The target is a nitroreductase from Gammaproteobacteria; the sequence may be one domain of it.

Target sequence: MRRQLRRGDDRAAGGRERRAGRGEPAARPRRRVSDSPQPGLRLVRERRTVALFKPEPPPRELLLAAIDAARWAPNHHLTEPWRFFLLGAATVDAMVEVAGELTLAKRGAGAAKKRRQLMEAAPHWMAVTCRRTEEAFREREDYAACCCAIQNFMLCLWEDGVACKWSTGAVTRDERFYELLGVSPDDEMVVGLFSIGYPRIIPEQKRRPVGEILTELA

Binder starting sequence, a 70-residue minibinder: MGRFYERLKKMETEELYDLLKMANDYAQLTREDIKDEDASPSDKAELEEEEEMLEKMMKEINQVLKERKQ

A model of the two together, with the target as the first chain:
């Protein structure tokens, strides 16, 4: 199913004017000495989920720029169903305790300690929620829009060497996490919890050939 | 032999041990999460993919470390 945004631009650029001075705001991406003739194609192919991060936090301004990019995702009816939560240190500490307690209850103290240590190693955390609606059809479309926004977010960060891991594990369903975000699960649902940072290592990945997923109809 | 393996060979031995420990801890937690009876089938599939990636990473790290001991 392919749907395109058909609206004129909504221009969210009110605060970015301070840097503009030169005429063309939509500068074409510069090609590097190129492994690929299309920088966007290379970006989409090369982005990876990364779970192991360097301790140095990326600048907050990169996260804000990626959130700005995210809100330009295609979105049927322009419902803008997403909210983005950058988690500060106090919220991260509380979230890590929730995750640790969940792990303790199921796996014991050793696993809980490892869980806390791994989570504390990520320099940034973000959550994304989607507004709920009464109609399942509309909620599915809103969820799809949120996934598109998340992909824009991740691609924007990857362009600056910043990686993410998109998680939907037990902590994201726990009522205490919703309380930390200040949202009611009746009103919004958590689409994902993201650890964000500079990668320690970038994994390799494969995809099935296009011929295995493409069907051409007459 | 891929780009990932070549990147590992450029890392210091101490960095490799540190990375191996983090990857191993993560893989152990992932294996435990896969066994969670409350996890949905889609959650388990995601975790299994993650476990496979971590195990491959650890195997290659260990191979580099083994070569350095010779």
């Amino acid at each position: 199913m392919r749907r395109q945004l058909r609206r004129g631009d909504d221009r969210a650029a009110g605060g970015r004017e301070r840097r503009a001075g030169r005429g063309e705001p939509a500068a074409r991406p510069r090609r590097r000495v190129s492994d690929s003739p299309q920088p966007g194609l290379r970006l989409v192919r090369e982005r990876r989920t990364v779970a192991l991060f360097k301790p140095e936090p990326p600048p907050r301004e990169l996260l804000l720029a990626a959130i700005d990019a995210a809100r330009w995702a295609p979105n049927h009816h322009l419902t803008e169903p997403w909210r983005f939560f950058l988690l500060g240190a106090a919220t991260v500490d509380a979230m890590v305790e929730v995750a640790g307690e969940l792990t303790l209850a199921k796996r014991g103290a050793g696993a809980a300690k490892k869980r806390r240590q791994l989570m504390e190693a990520a320099p940034h955390w973000m959550a994304v929620t989607c507004r709920r609606t009464e109609e399942a059809f509309r909620e599915r479309e809103d969820y799809a829009a949120c996934c598109c926004a998340i992909q824009n977010f991740m691609l924007c960060l990857w362009e600056d060497g910043v990686a993410c891991k998109w998680s939907t594990g037990a902590v994201t369903r726990d009522e205490r996490f919703y309380e930390l975000l200040g949202v009611s699960p009746d009103d919004e649902m958590v689409v994902g919890l993201f650890s964000i940072g500079y990668p320690r290592i970038i994994p390799e990945q494969k995809r099935r050939p296009v011929g295995e997923i493409l069907t051409e109809l007459a | 032999m891929g780009r990932f393996y070549e990147r590992l060979k450029k890392m210091e031995t101490e960095e490799l041990y540190d990375l191996l420990k983090m990857a191993n801890d993560y893989a152990q937690l992932t294996r435990e999460d896969i066994k969670d009876e409350d996890a949905s089938p889609s959650d388990k599939a995601e975790l299994e993919e993650e476990e496979e990636m971590l195990e491959k990473m650890m195997k290659e790290i260990n191979q580099v470390l083994k070569e350095r001991k010779q």

Nothing here was measured in a laboratory: the structures are computed, and each effect is called from how a structure prediction model scores the interface.

What happens when two replacements, R7Q in the binder's first helix and S42H in its third, are made together in the starting design? Predicted affinity rises by a large margin, so the double variant becomes the parent sequence. R7 made only loose contact with the target's I201 and I202. Q7 packs on I202 and its side chain hydrogen-bonds to that residue's backbone, which probably helps, since glutamine is polar without carrying a charge. Position 42 has no steady target contact before or after, but the round cannot separate the two replacements.

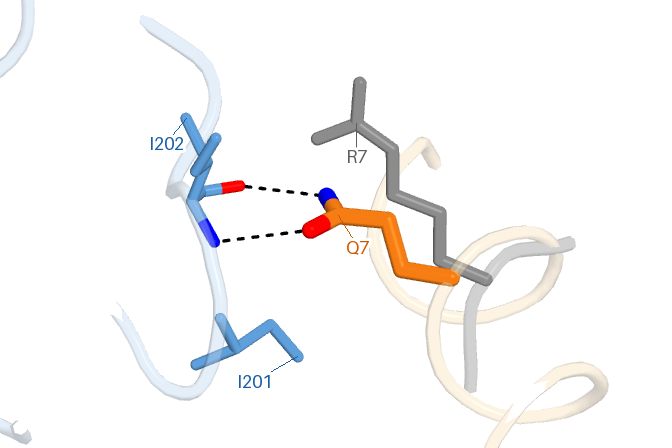
Close-up of R7Q, with the old side chain in gray, the new one in orange and the target's I201 and I202 in blue. Here and below, any dashes link polar atoms that lie close in one sampled model; only those that persist from model to model count as bonds in the text.

Next, A23L and Y26E in helix 2 are combined with E50D in helix 3. Does the interface gain or lose? It loses: the modelled interaction gets weaker, and the parent sequence stays. L23 does pack on the target's L52, where A23 only grazed it. Y26, however, packed on A51 and L118 and hydrogen-bonded to K165, while E26 keeps only a salt bridge with K165. D50 also loses E50's salt bridge with K165. A likely reason is that a charged side chain at 26 cannot replace the tyrosine's packing on nonpolar neighbors.

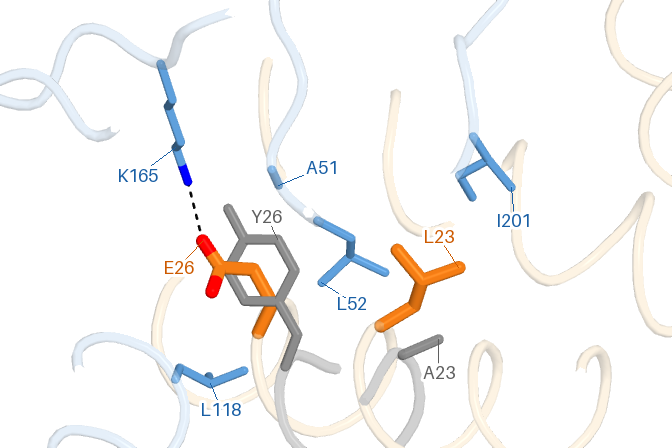
Close-up of Y26E and A23L beside the target's A51, L52, L118, K165 and I201.

How does the parent sequence respond to R3K near the start of helix 1, together with D25N and E32P in helix 2? Computed binding goes down, and none of the three is kept. K3 still packs on the target's E204 but loses the backbone hydrogen bond R3 made there, and it sits near K206, a like charge. N25 only brushes K114 and Q117, where D25 packed on K114. P32 still packs on R107 without E32's backbone hydrogen bond. Two negative charges have gone from a side facing lysines and arginines, which plausibly contributes.

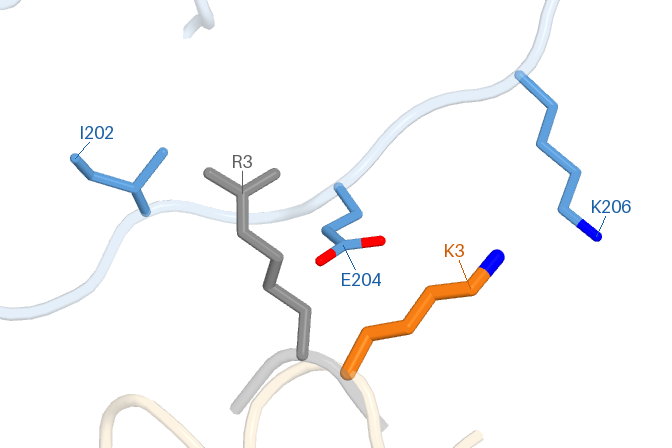
Close-up of R3K with the target's I202, E204 and K206.

Suppose L8Q in helix 1 and E50N in helix 3 are introduced as a pair. Where does that leave the design? Far behind the parent sequence in the prediction, so both are dropped. L8 packed on the target's I201, and Q8 has no steady contact. N50 likewise loses the salt bridge E50 made with K165, and Q7 no longer packs on I202. Glutamine's polar side chain is probably a poor substitute for leucine beside an isoleucine, though the pair was not tested separately.

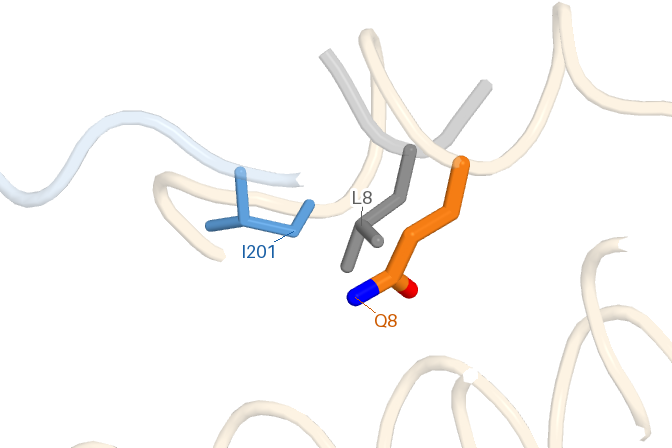
Close-up of L8Q with the target's I201.

What if three positions change at once: M11Q in the first loop, with L19H and M22W in helix 2? The variant comes out behind in the prediction, and the parent sequence is retained. M11 packed on the target's I201, whereas Q11 only skims R200. H19 keeps all of L19's contacts, with L52, R200 and I201. W22 holds on to L52 and adds A51 and L118, but gives up R200. Tryptophan's bulk may disturb the surroundings, since L8 and M57 also lose contacts, but no single replacement can be blamed.

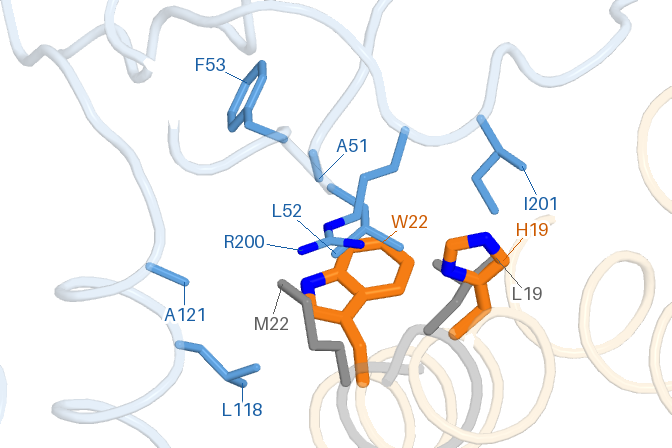
Close-up of M22W and L19H with the target's A51, L52, F53, L118, A121, R200 and I201.

Would a smaller residue at 7 and a larger one at 26, Q7S with Y26W, suit the target? The prediction says no: affinity falls, and the parent sequence remains Q7 and Y26. S7 barely reaches I201 and loses both the packing on the target's I202 and the hydrogen bond to its backbone. W26 packs on A51, L118 and K165 but lacks tyrosine's hydrogen bond to K165. Serine is probably too short to do glutamine's work, although the share due to each replacement is unknown.

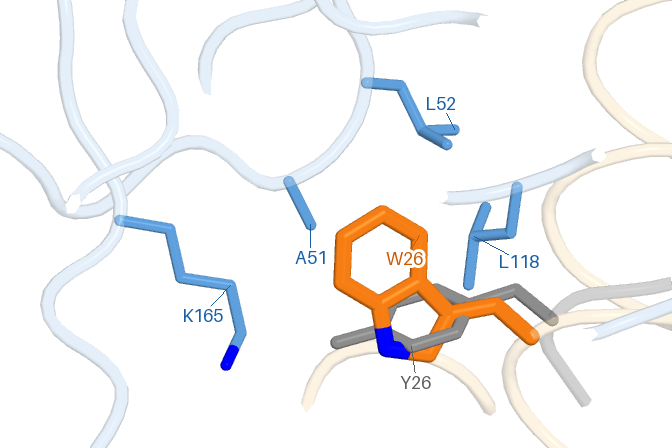
Close-up of Y26W with the target's A51, L52, L118 and K165.

Now take two replacements in helix 2, L19T and Y26M. Which way does the balance tip? Upward: the modelled interaction gets stronger, and the pair is carried forward. T19 gives up L19's packing on the target's L52, R200 and I201 for a hydrogen bond to R200. M26 gives up Y26's hydrogen bond to K165 but packs on L52 as well as A51 and L118. A flexible, nonpolar methionine plausibly suits that mostly nonpolar spot, but the gain belongs to the pair.

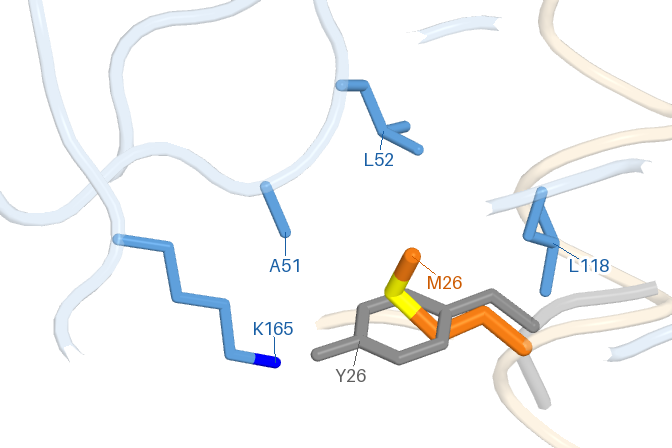
Close-up of Y26M with the target's A51, L52, L118 and K165.

Do M1S at the first residue and E50D in helix 3 shift the new parent sequence? Hardly at all; predicted affinity stays about level, and the parent sequence is unchanged. Neither M1 nor S1 makes steady contact with the target. D50 loses E50's salt bridge with the target's K165, probably because aspartate is one carbon shorter. That the loss costs so little suggests this salt bridge matters little here, unless the two replacements offset each other.

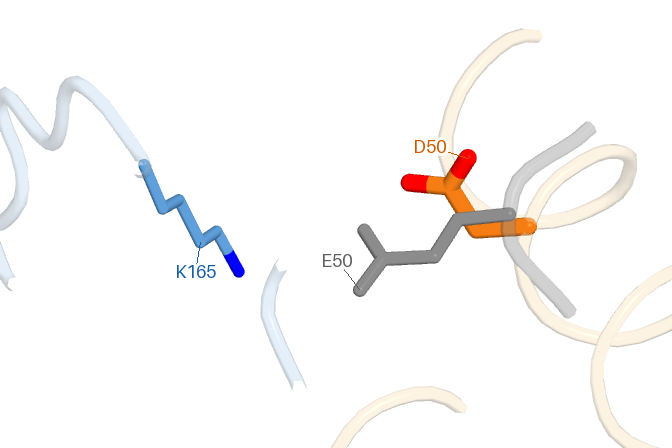
Close-up of E50D with the target's K165.

Consider F4L in helix 1, D33E in helix 2 and E50W in helix 3 as one set. Is the result ahead or behind? It is ahead in the prediction, and all three replacements enter the parent sequence. L4 keeps F4's packing on the target's I201 but not on P203. E33 keeps the negative charge, with a salt bridge to R115 and packing on R107. W50 exchanges the salt bridge with K165 for packing on A51, a nonpolar contact that may help, though the set was never split.

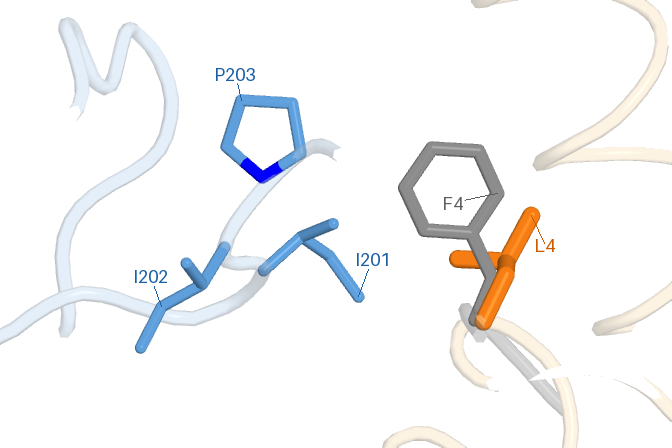
Close-up of F4L with the target's I201, I202 and P203.

What becomes of the complex when L8Q in helix 1 is joined by M26Q and L29R in helix 2? Computed binding drops sharply, and the parent sequence stands. The model no longer places this variant reliably on the target, so its new contacts cannot be read. The old ones can: L8 packed on I201, M26 on A51, L52 and L118, and L29 on A111, K114 and R115. Three nonpolar side chains become polar or charged at once, and R29 would bring a positive charge toward K114 and R115, a probable source of repulsion.

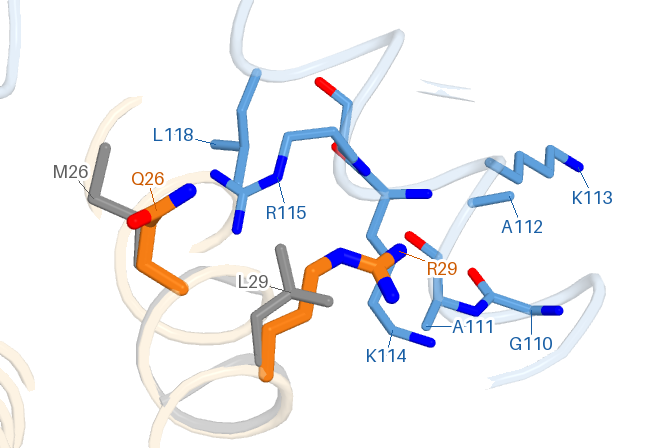
Close-up of L29R and M26Q, laid onto the earlier design's pose, with the target's G110, A111, A112, K113, K114, R115 and L118.

Can tyrosine replace two acids, as E15Y in helix 2 and D36Y in the following loop? Not profitably, by this prediction: the interaction weakens, and both acids stay. Y15 packs on the target's R200, where E15 made a backbone hydrogen bond. Y36 packs on R107, but D36 had salt bridges with both K106 and R107. Losing a negative charge opposite two positive ones is a reasonable explanation, with E15Y's part unresolved.

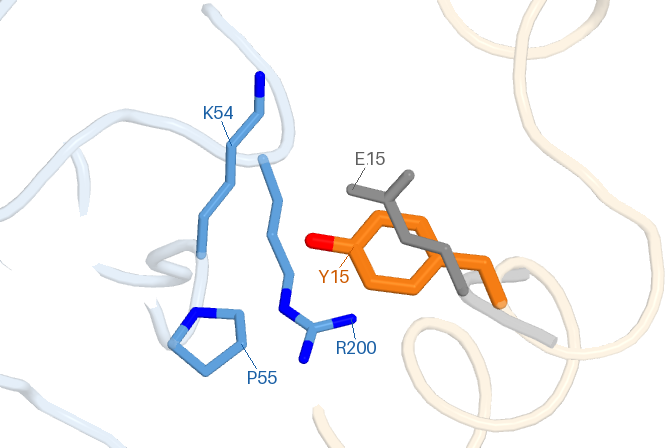
Close-up of E15Y with the target's K54, P55 and R200.

How do two milder replacements in helix 2, M22F and D25N, fare? They too come out behind in the prediction, and the parent sequence holds. F22 keeps the target's L118 and R200 and gains A121, but loses L52. N25 keeps D25's packing on K114 and L118 and even adds a hydrogen bond to Q117. These contacts do not clearly explain the decline; the loss of a negative charge near K114 may play a part.

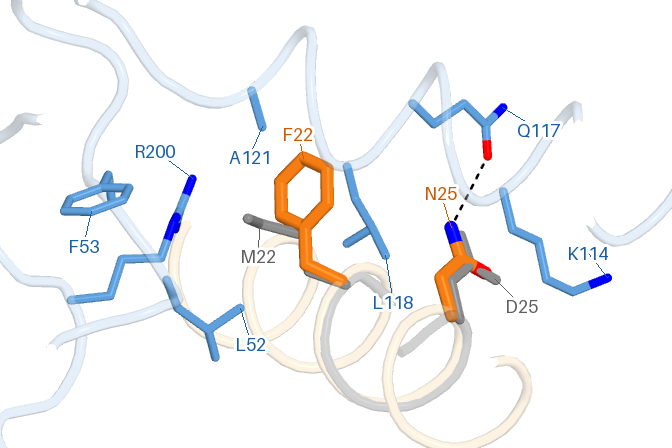
Close-up of M22F and D25N with the target's L52, F53, K114, Q117, L118, A121 and R200.

What do R3H and Q7L in helix 1 do alongside M22E in helix 2? Predicted affinity falls steeply, and the parent sequence is kept. H3 barely meets the target's E204, on which R3 packed. L7 has no steady contact, losing Q7's packing on I202 and hydrogen bond to its backbone. E22 forms a salt bridge with R200 and still packs on L118, but loses L52. Leucine's side chain cannot make glutamine's hydrogen bond, a likely part of the damage, though not separable from the rest.

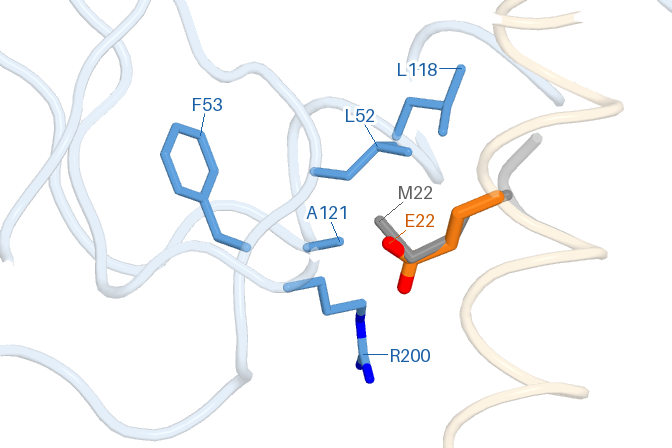
Close-up of M22E with the target's L52, F53, L118, A121 and R200.

Position 8 comes up again, this time as L8A, with M1S alongside. Does shrinking the leucine hurt? In this pairing it does not: the variant comes out ahead in the prediction and becomes the parent sequence. A8 loses the packing on the target's I201, while S1 only grazes E204. Elsewhere, Q7 now packs on I201, M53 on E204 and M57 on P203. Small, nonpolar alanine may let neighbors settle closer, but the contacts do not prove it.

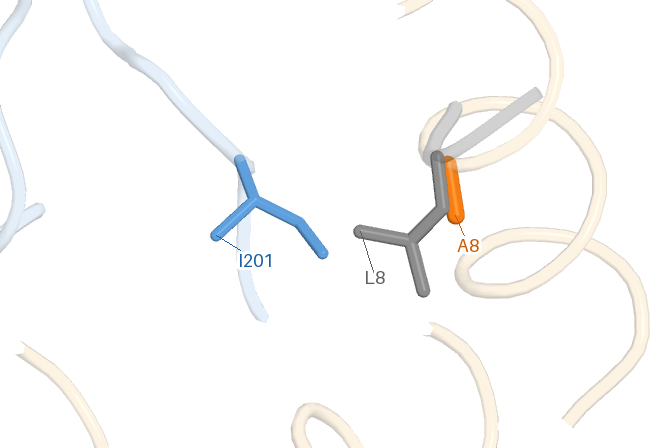
Close-up of L8A with the target's I201.

Are branched, nonpolar side chains an improvement at T19 in helix 2 and M57 in helix 3, as T19I and M57I? No; computed binding goes down, and T19 and M57 remain. I19 still packs on the target's R200 but loses the hydrogen bond, which isoleucine's side chain cannot make. I57 packs on I201 but no longer on P203. Either loss could contribute, and they outweigh new contacts from R3 to E204 and D38 to K106.

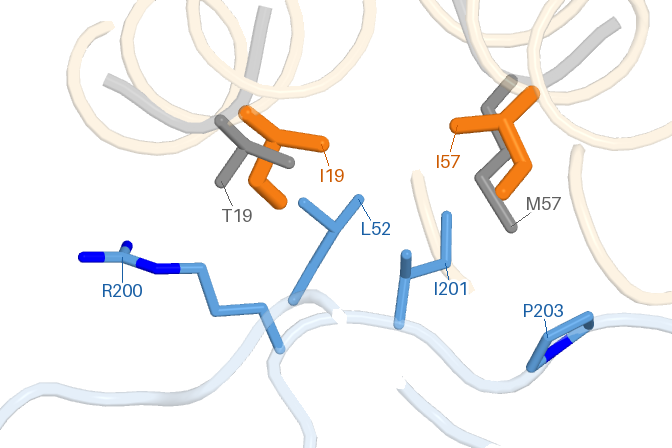
Close-up of T19I and M57I with the target's L52, R200, I201 and P203.

Finally, what do R3K in helix 1 and Q63A in helix 3 change? Next to nothing: predicted affinity is about the same, and the parent sequence is not replaced. R3 and K3 alike only touch the target's E204 lightly, and position 63 has no steady contact in either form. Lysine keeps arginine's positive charge, which fits the flat result.

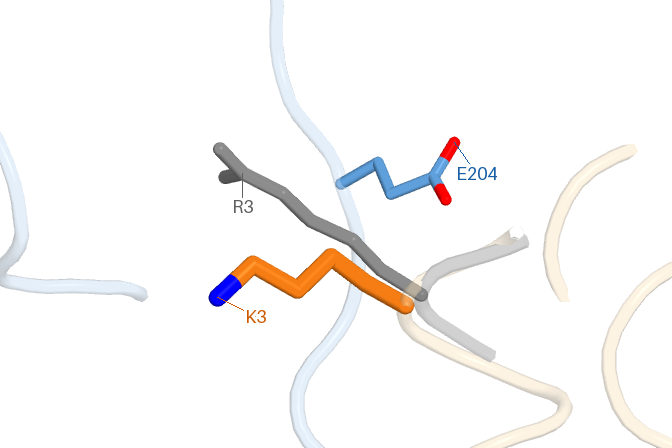
Close-up of R3K with the target's E204.

The best design is therefore the one carried forward from the round with M1S and L8A. It also holds F4L, R7Q, L19T, Y26M, D33E, S42H and E50W, and it is predicted to bind far better than the starting design.

Best sequence: SGRLYEQAKKMETEELYDTLKMANDMAQLTREEIKDEDASPHDKAELEEWEEMLEKMMKEINQVLKERKQ

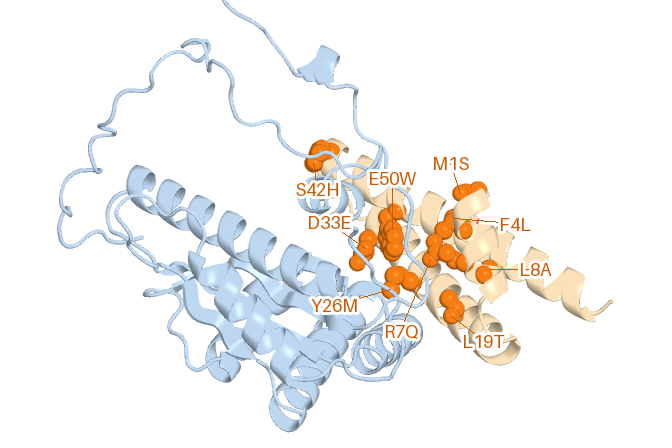
The whole final complex, with the target in pale blue, the binder in pale orange and the side chains that differ from the start as orange spheres.

What, then, do the predictions favor against this target? Along the middle of helix 2, they favor nonpolar side chains: M22 and M26 over the target's A51, L52 and L118, and L29 on A111, K114 and R115. Methionine outlasts every alternative tried at 22, and glutamate, tryptophan and glutamine all sit in losing variants at 26. Around the target's K106, R107, K114 and R115, they favor keeping acids, namely D25, E32, E33 and D36; variants that neutralize D25, E32 or D36 all fall behind, always in company. At 7, glutamine suits I202 better than serine or leucine appears to, and at 19, threonine's hydrogen bond to R200 looks worth keeping. Position 8 tolerates alanine, while both variants with glutamine there fall far behind. M53 and M57 supply nonpolar contact near I201 and P203, and W50 does so at A51. The things to avoid are polar or charged side chains in the nonpolar patch, added positive charge near the target's lysines and arginines, and the loss of acids facing them. Most replacements were tried together, so these remain modelled tendencies, not proven rules.